# Antibody substitutions at a polar, helical site on Yae1

The site posed a problem of mixed chemistry. Amides, a hydroxyl and charges of both signs lay beside small hydrocarbon patches, so a binder had to cover the nonpolar surface while offering partners to the polar groups it buried. The target was the N-terminal part of essential protein Yae1 from Methanobrevibacter, and the binder was an antibody Fv. Every structure and binding outcome described here was computed, and none was measured.

Target sequence: MHKGDFIQEYIEEKEEIAMQKGKEEGKKEGREEGIKEGEMKGMKKGEKRGIEKGKEEGRKEGEIKGKIDLIKKQLNNEIISVNIAIKELITMNCETKTISQITGLSEKEIQTITN

Starting Fv: VH: DVQLQESGPSLVKPSQTLSLTCSVTGDITGIYSWSWIRKFPGNRLEYMGFVNDEGVTGYNPSLKSRISITRDTSKNQYYLDLNSVTTEDTATYYCANSRLQYWGQGTLVTVSA VL: DIVLTQSPATLSVTPGNSVSLSCRASQSIDTELHWYQQKSHESPRLLIKYALLRVSGIPSRFSGSGSGTDFTLSINSVETEDFGMYFCQQGYSPPYTFGGGTKLEIK

Predicted structure:
Amino acid sequence: MHKGDFIQEYIEEKEEIAMQKGKEEGKKEGREEGIKEGEMKGMKKGEKRGIEKGKEEGRKEGEIKGKIDLIKKQLNNEIISVNIAIKELITMNCETKTISQITGLSEKEIQTITN
Amino acid sequence: DVQLQESGPSLVKPSQTLSLTCSVTGDITGIYSWSWIRKFPGNRLEYMGFVNDEGVTGYNPSLKSRISITRDTSKNQYYLDLNSVTTEDTATYYCANSRLQYWGQGTLVTVSA
Amino acid sequence: DIVLTQSPATLSVTPGNSVSLSCRASQSIDTELHWYQQKSHESPRLLIKYALLRVSGIPSRFSGSGSGTDFTLSINSVETEDFGMYFCQQGYSPPYTFGGGTKLEIK
């Protein structure tokens, strides 16, 4: 928390830019999935409401997916370190299993380096 | 498992371009970028730079004007070009994955007149 | 650039004894510190990643500790195959850098 405060400010600036891009990508993907799901759920009377509900649900899911994909890309491009990626994913309430898939570390290894 | 092998000339004249190839075989699942590292006489190691599977590169600033790292994904080969070499570029050159877990055997390149 | 200072430069040990190798960073690098072994005429071999995590296949006599700026590689009951060079490397901030190495040799 207190250690690396100066570096943390720099990282937060880069993370904000990266999150904005992931947010935009996630909104697109979520919109498409939400429309498809809404149409499948569409009752004759509720099709319009189903489409709107599907769009919002897809947008939220796509936003989260977009942020995760951006973290993966930043990690693979050596823009952020594994420790930074883990901190970000924890902040997003990602399960340790998901963090393991993204970082290539086992769940035990993640627990060891994060306490 | 993944195997890396460096190849290229062992002797290069000053002012020329040092060109090396990293050939990769085996399972590269989960490996997205590849790096070059060199070891000088006297056991000093220097990270030179990387190229990822999208063609994005990052170079050590000390080499930025002279270094180029490229790839040919159809051959699973990665290339190092170091321009305008001097005797101070004499070193053993290694390729590795960017997390530096898998290393080639290394190739000694001597720069001399 | 982040400077990694390894000490001692040379460490003489009788097989069976334990040793500790030091790596100090010029600034905090959290746990982004990795340890390599390099024997004569071989490429570097990753031993410990992220300061604490022993790589699969590395004997349990190798362990790592530390965070921030001070890091230690410990070898309990050194064996004859352990002699060679040991390097630390930081993955925290480009350009990534290596320490100057510690030579572990037979006493």

Binder residues are labelled HC (heavy chain) or LC (light chain), and unlabelled residues belong to the target. Numbering runs sequentially along each chain and follows no antibody convention.

In the starting model, the HC faced Asn76, Asn77 and Glu78 and reached the Thr103 backbone. The LC lay across Ser81 to Asn83 and the helix bearing Glu109, Thr112 and Ile113, with salt bridges from LC Asp30 to Lys87 and LC Lys49 to Glu109. Each mutant was made from, and compared with, the working design, meaning the best found up to that point.

## The perimeter of the site

The first mutant combined HC R99S with LC Y92M. HC Arg99 had hydrogen-bonded to the Thr103 backbone, while LC Tyr92 had no stable contact. Predicted affinity declined from that of the starting design. No reliable complex emerged. Serine may have been too short to replace arginine, although either substitution could have been responsible.

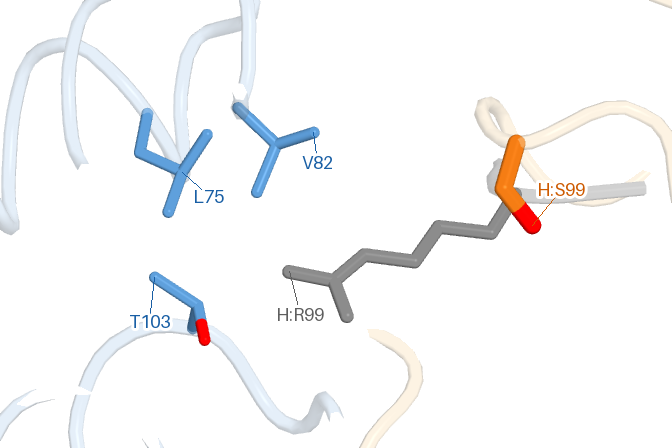
HC R99S near Leu75, Val82 and Thr103, with the old side chain gray, the new one orange and target residues blue. In every panel, a dashed line is a polar contact in that particular model; a bond that most other predictions lack is treated as absent in the text.

HC Y32G/N52F replaced a tyrosine resting on Asn76 and an asparagine hydrogen-bonded to Asn77. Relative to the working design, the mutant was predicted to bind worse. Its placement was uncertain. Phenylalanine cannot reproduce an amide's hydrogen bonds, and glycine may have loosened CDR-H1, but these effects were not separated.

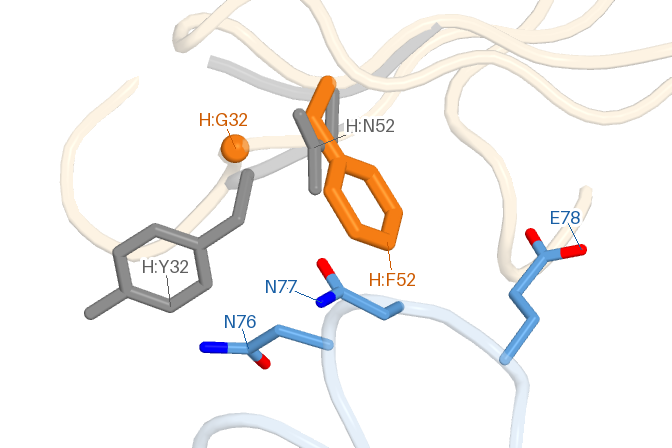
HC Y32G/N52F laid onto the earlier pose, beside Asn76, Asn77 and Glu78.

LC S28W/L52Y introduced two aromatic rings. LC Ser28 had no lasting contact, and LC Leu52 had leaned on Thr112. For this mutant, computed affinity fell. The model did not settle on a binding mode, leaving crowding near Thr112 as only one possible cause.

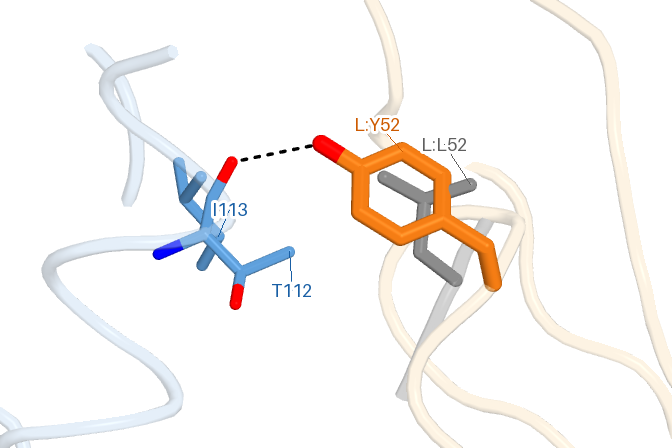
LC L52Y beside Thr112 and Ile113.

## The helical face under the light chain

HC D53N was paired with LC T31I. HC Asp53 had no persistent partner, whereas LC Thr31 had hydrogen-bonded to Asn83. The predicted outcome, against the working design, was a gain, and both substitutions were carried forward.

LC Ile31 packed against Asn83 and Ile113, and HC Asn53 still lacked a regular contact. As the pose shifted, LC Asp30 gained a hydrogen bond to Asn83, while LC Glu32 lost its packing on Ser81 and its bonds to the Val82 and Asn83 backbone. Isoleucine plausibly added hydrophobic cover while its neighbour satisfied the amide, though removing the HC charge may also have helped.

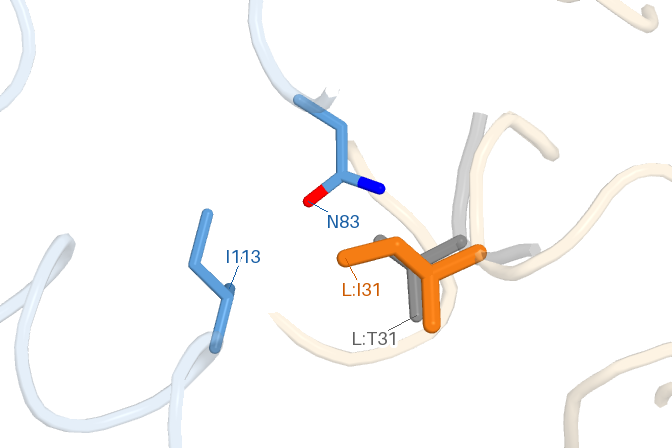
LC T31I with Asn83 and Ile113.

In HC R99G/LC L53Y, the outgoing arginine had by then been lying against Val82, and the leucine against Glu109, Thr112 and Ile113. The mutant gave a large predicted loss of affinity. It could not be placed with confidence. Glycine removed a long side chain and tyrosine may have overfilled a close fit against the helix, so either could have done the damage.

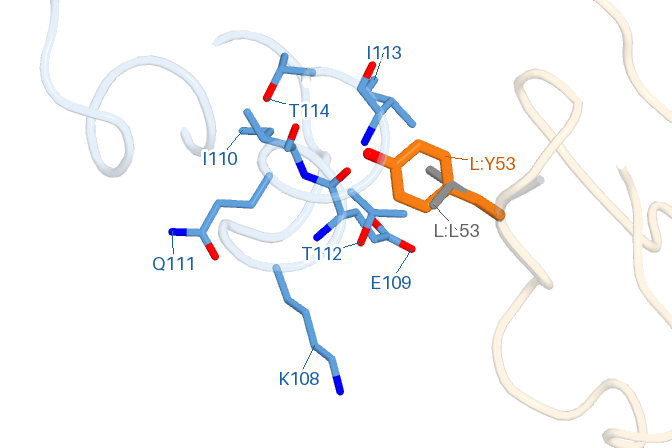
LC L53Y laid onto the earlier pose, beside the stretch from Lys108 to Thr114.

HC S33A/LC L52M altered a serine then hydrogen-bonded to Glu78 and the leucine on Thr112. Predicted affinity showed no real departure from the working design, which was retained. HC Ala33 only grazed Glu78, and LC Met52 settled on Ile113. The hydroxyl seemed dispensable and the flexible methionine acceptable, unless their effects cancelled.

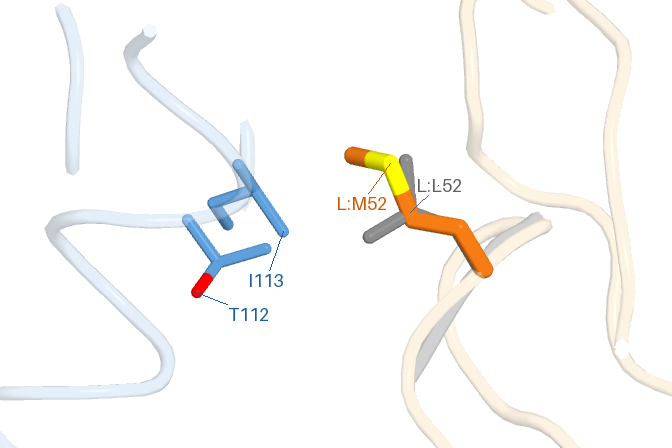
LC L52M next to Thr112 and Ile113.

LC L52W/P94V changed the same Thr112 contact, along with a proline that made no consistent contact. Relative to the working design, the mutant was expected to bind far worse. No dependable pose was found. Both aromatic replacements of LC Leu52 had now accompanied losses, suggesting limited room, but removing the proline could also have reshaped CDR-L3.

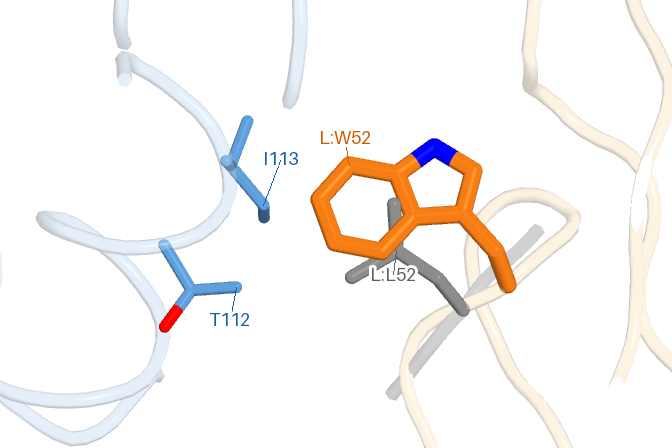
LC L52W near Thr112 and Ile113.

LC E32Y/P94K replaced that proline again, together with a glutamate that hydrogen-bonded to Ser81 and lay against Asn83. For this mutant, modelled affinity dropped sharply. The complex was poorly defined. A ring may have fitted badly where a carboxylate had been, although the proline, missing from both recent mutants, offered another explanation.

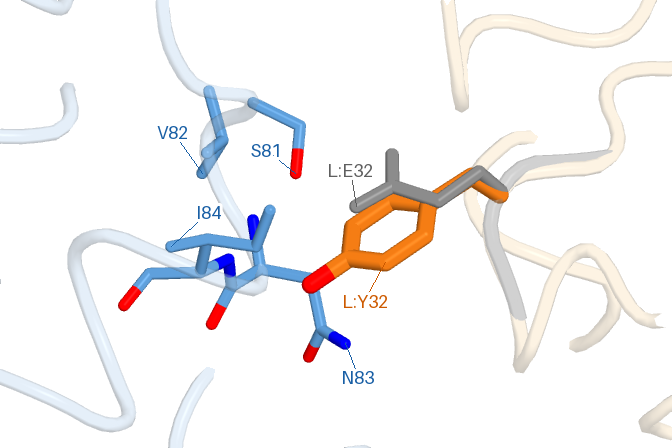
LC E32Y laid onto the earlier pose, beside Ser81, Val82, Asn83 and Ile84.

## The CDR3 loops and neighbouring light-chain contacts

LC Y96N stood alone and replaced a tyrosine that only brushed Glu78 in the working design. The predicted binding outcome was a loss. LC Asn96 made no stable contact, and the pose moved. The tyrosine's reach, or its bulk near the junction of the two chains, may have mattered more than its faint contact suggested.

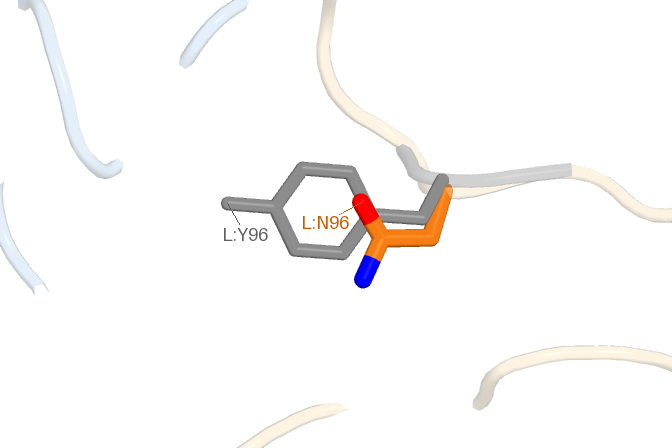
LC Y96N, with the old binder laid onto the new pose and no target residue close enough to draw.

HC S98T/LC Y92R changed a serine at the fringe of Glu78 and a tyrosine with no steady partner. The mutant gave a large predicted gain in affinity and became the working design. The pose shifted, and LC Arg92 packed on Ile84, while HC Thr98 remained in marginal contact with Glu78. Arginine's long aliphatic stem can cover a hydrophobic residue while its charge stays solvated, and threonine's methyl may have steadied CDR-H3. Neither substitution could be credited alone.

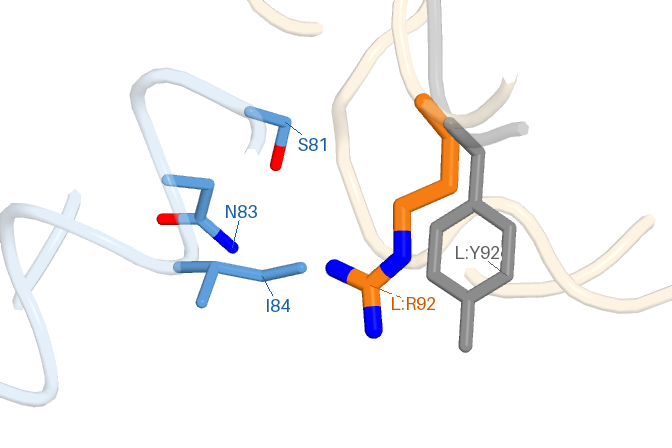
LC Y92R with Ser81, Asn83 and Ile84.

HC T98S/LC L53V restored the serine in place of the threonine skirting Glu78, and shortened the leucine on Glu109, Thr112 and Ile113. Predicted affinity declined from the working design. Both new residues kept their predecessors' partners. HC Arg99 traded a Glu78 salt bridge and Val82 packing for a bond to the Thr103 backbone, while HC Phe50 reached Asn77 and LC Tyr50 reached Ile113. These exchanges did not clearly explain the decline, though each substitution removed a carbon and may have loosened the fit.

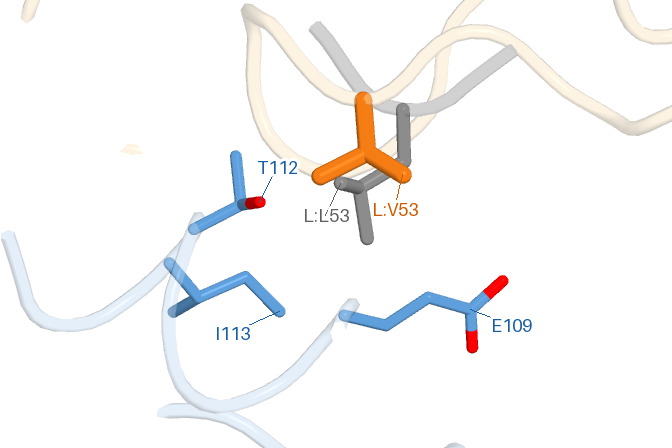
LC L53V against Glu109, Thr112 and Ile113.

LC E32D, made alone, shortened the glutamate that bonded to Ser81 and rested on Asn83. Relative to the working design, it was predicted to bind better, and it was kept. LC Asp32 preserved both contacts and added a hydrogen bond to Asn83. LC Tyr50 also gained packing on Asn83, and HC Phe50 on Asn77. The shorter, less flexible side chain probably held its carboxylate at a better distance to bridge the hydroxyl and the amide.

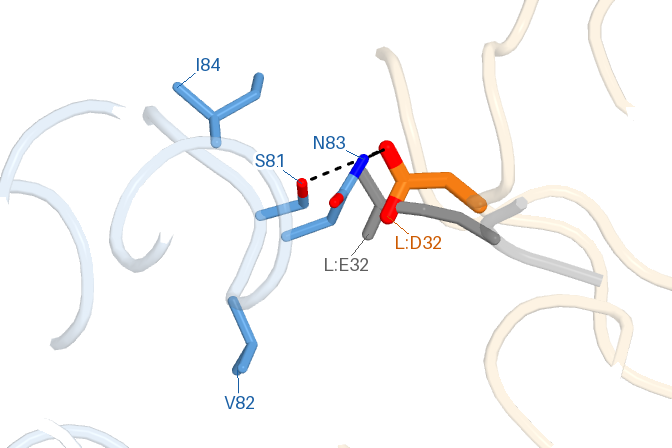
LC E32D with Ser81, Val82, Asn83 and Ile84.

## The Asn76 to Glu78 segment and the light-chain flank

HC I28T/Y32P replaced an isoleucine without regular target contact and a tyrosine that now scarcely met Asn76. For this mutant, computed affinity held steady, and neither substitution was adopted. HC Thr28 found no partner and HC Pro32 stayed at the edge of Asn76, suggesting that this part of CDR-H1 contributed little.

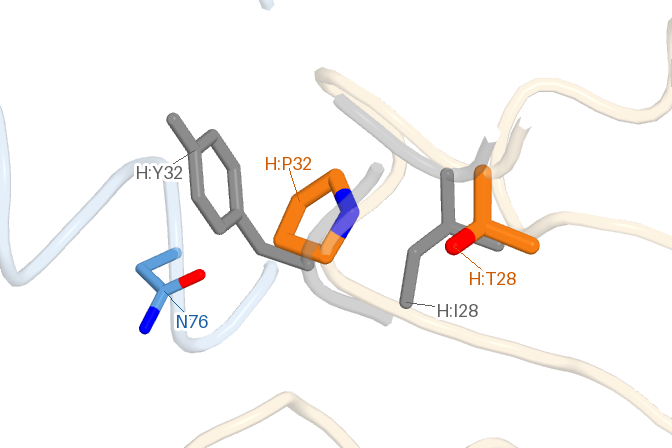
HC I28T/Y32P near Asn76.

HC F50L/LC D32Q removed the ring covering Asn77 and Glu78 and the carboxylate linking Ser81 and Asn83. Against the working design, the predicted outcome was a heavy loss. No trustworthy arrangement was obtained. Leucine lacks a flat face, and glutamine is longer than aspartate and uncharged, so both sides of the interface may have suffered.

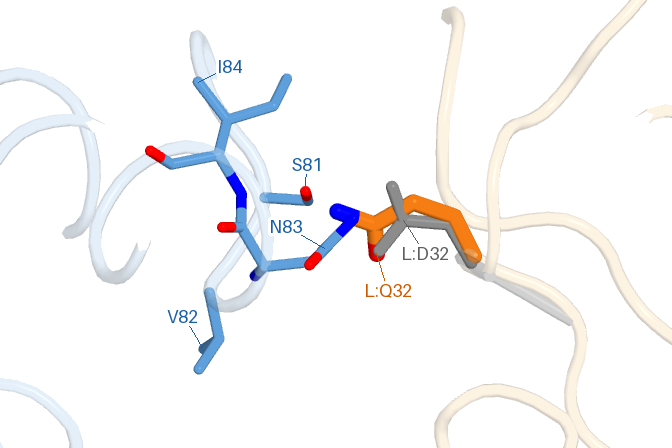
LC D32Q laid onto the earlier pose, beside Ser81, Val82, Asn83 and Ile84.

LC L52I exchanged the leucine, now touching both Thr112 and Ile113, for its isomer. The mutant gave predicted affinity parity and was not retained. Isoleucine covered the same residues, implying that the exact branching of an aliphatic side chain mattered little here.

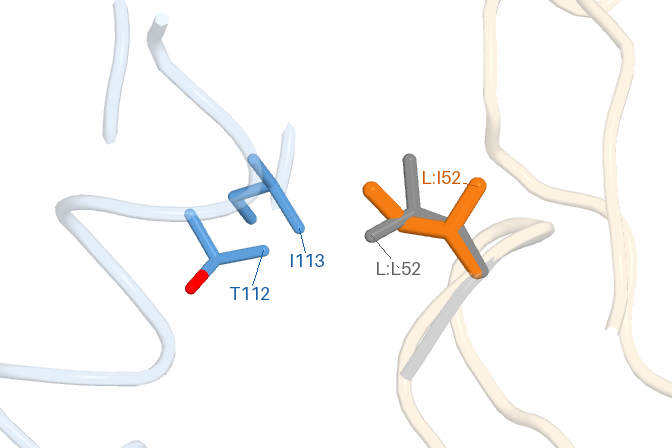
LC L52I beside Thr112 and Ile113, with the old binder laid onto the new pose.

HC F50Y/LC I31V added a hydroxyl to the ring on Asn77 and Glu78 and trimmed the isoleucine spanning Asn83 and Ile113. Predicted affinity fell below that of the working design. HC Tyr50 stayed on Glu78 but exchanged its Asn77 packing for a bond to that residue's backbone. LC Val31 kept Asn83 and no longer reached Ile113. The new hydrogen bond apparently did not repay the packing lost across the two positions.

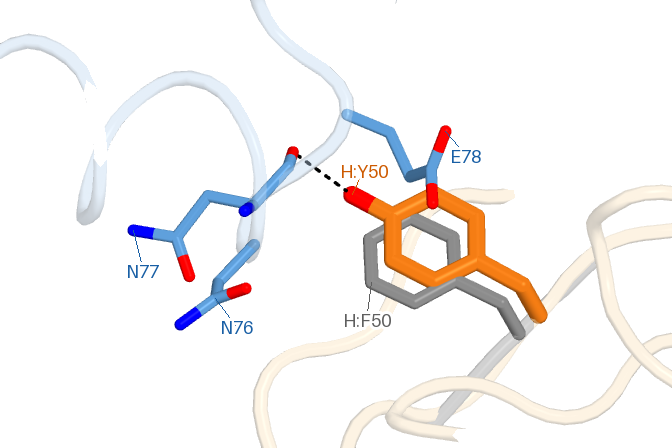
HC F50Y with Asn76, Asn77 and Glu78.

HC F50M/LC G91D replaced the same ring and a glycine in glancing contact with Ser81. Relative to the working design, weaker binding was predicted. HC Met50 kept both partners, and LC Asp91 remained peripheral to Ser81. Glu78 gained hydrogen bonds from HC Ser33 and HC Tyr47 but lost one from LC Tyr96. HC Tyr32 gained packing on Asn76, while LC Tyr50 left Asn83. The contacts gave no clear cause, though methionine's flexibility or an extra charge beside the interface could have been costly.

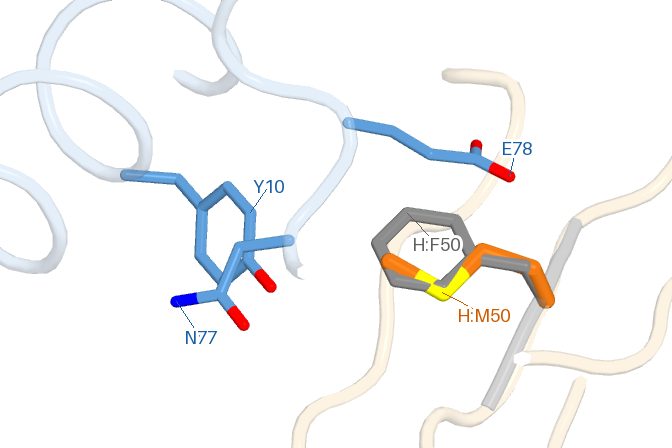
HC F50M with Tyr10, Asn77 and Glu78, with the old binder laid onto the new pose.

HC Y32P was also examined alone, replacing the tyrosine at the margin of Asn76. For this mutant, modelled affinity was essentially unchanged, and the working design stood. Proline made similarly faint contact, and HC Ser33 gained a hydrogen bond to Glu78. The ring therefore appeared unnecessary in this design.

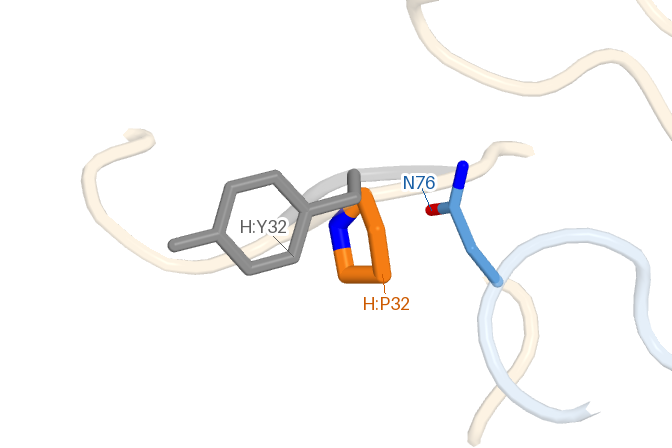
HC Y32P near Asn76, with the old binder laid onto the new pose.

## The assembled interface

The best design carried HC D53N/S98T and LC T31I/E32D/Y92R. It was predicted to bind far better than the starting Fv, with a confidently modelled interface. In that final model, HC Asn53 hydrogen-bonded to Asn76 and HC Thr98 packed on Glu78.

Final Fv: VH: DVQLQESGPSLVKPSQTLSLTCSVTGDITGIYSWSWIRKFPGNRLEYMGFVNNEGVTGYNPSLKSRISITRDTSKNQYYLDLNSVTTEDTATYYCANTRLQYWGQGTLVTVSA VL: DIVLTQSPATLSVTPGNSVSLSCRASQSIDIDLHWYQQKSHESPRLLIKYALLRVSGIPSRFSGSGSGTDFTLSINSVETEDFGMYFCQQGRSPPYTFGGGTKLEIK

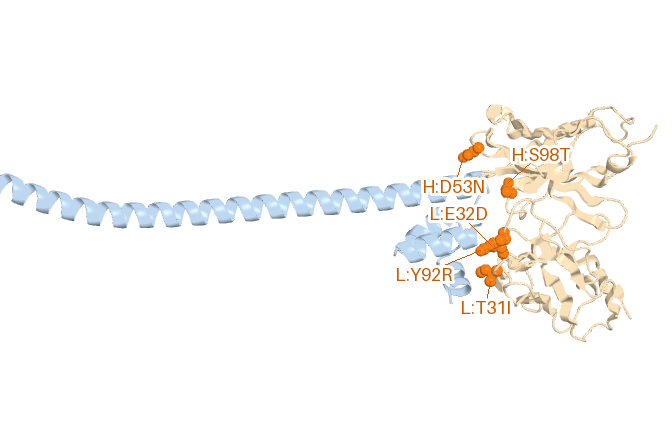
The final complex, with the target pale blue, the binder pale orange and side chains that differ from the start as orange spheres.

The predictions favored a polar cluster supported by moderately sized hydrophobic residues. The clearest preference was for a short carboxylate, LC Asp32, bridging Ser81 and Asn83. Around it, LC Asp30 engaged Asn83 and Lys87, LC Ile31 spanned Asn83 and Ile113, and LC Arg92 covered Ile84. LC Tyr50 lay over Val82, Asn83 and Leu105. The Glu109 to Ile113 helix was best served by LC Leu53 and a medium aliphatic residue at LC position 52, with LC Lys49 supplying a countercharge.

At Asn76 to Glu78, the models favored the ring of HC Phe50, amides at HC positions 52 and 53, HC Thr98 and the hydroxyl-bearing ring of LC Tyr96. HC Arg99 reached out to the Thr103 backbone. HC positions 28, 32 and 33 appeared to tolerate the changes seen in neutral mutants.

The predictions argued against shortening LC Tyr96 to asparagine. More tentatively, because the evidence came from paired substitutions, they disfavored aromatic rings at LC positions 32, 52 and 53, smaller residues in place of LC Ile31, LC Leu53 or HC Arg99, and replacement of HC Phe50 or LC Pro94.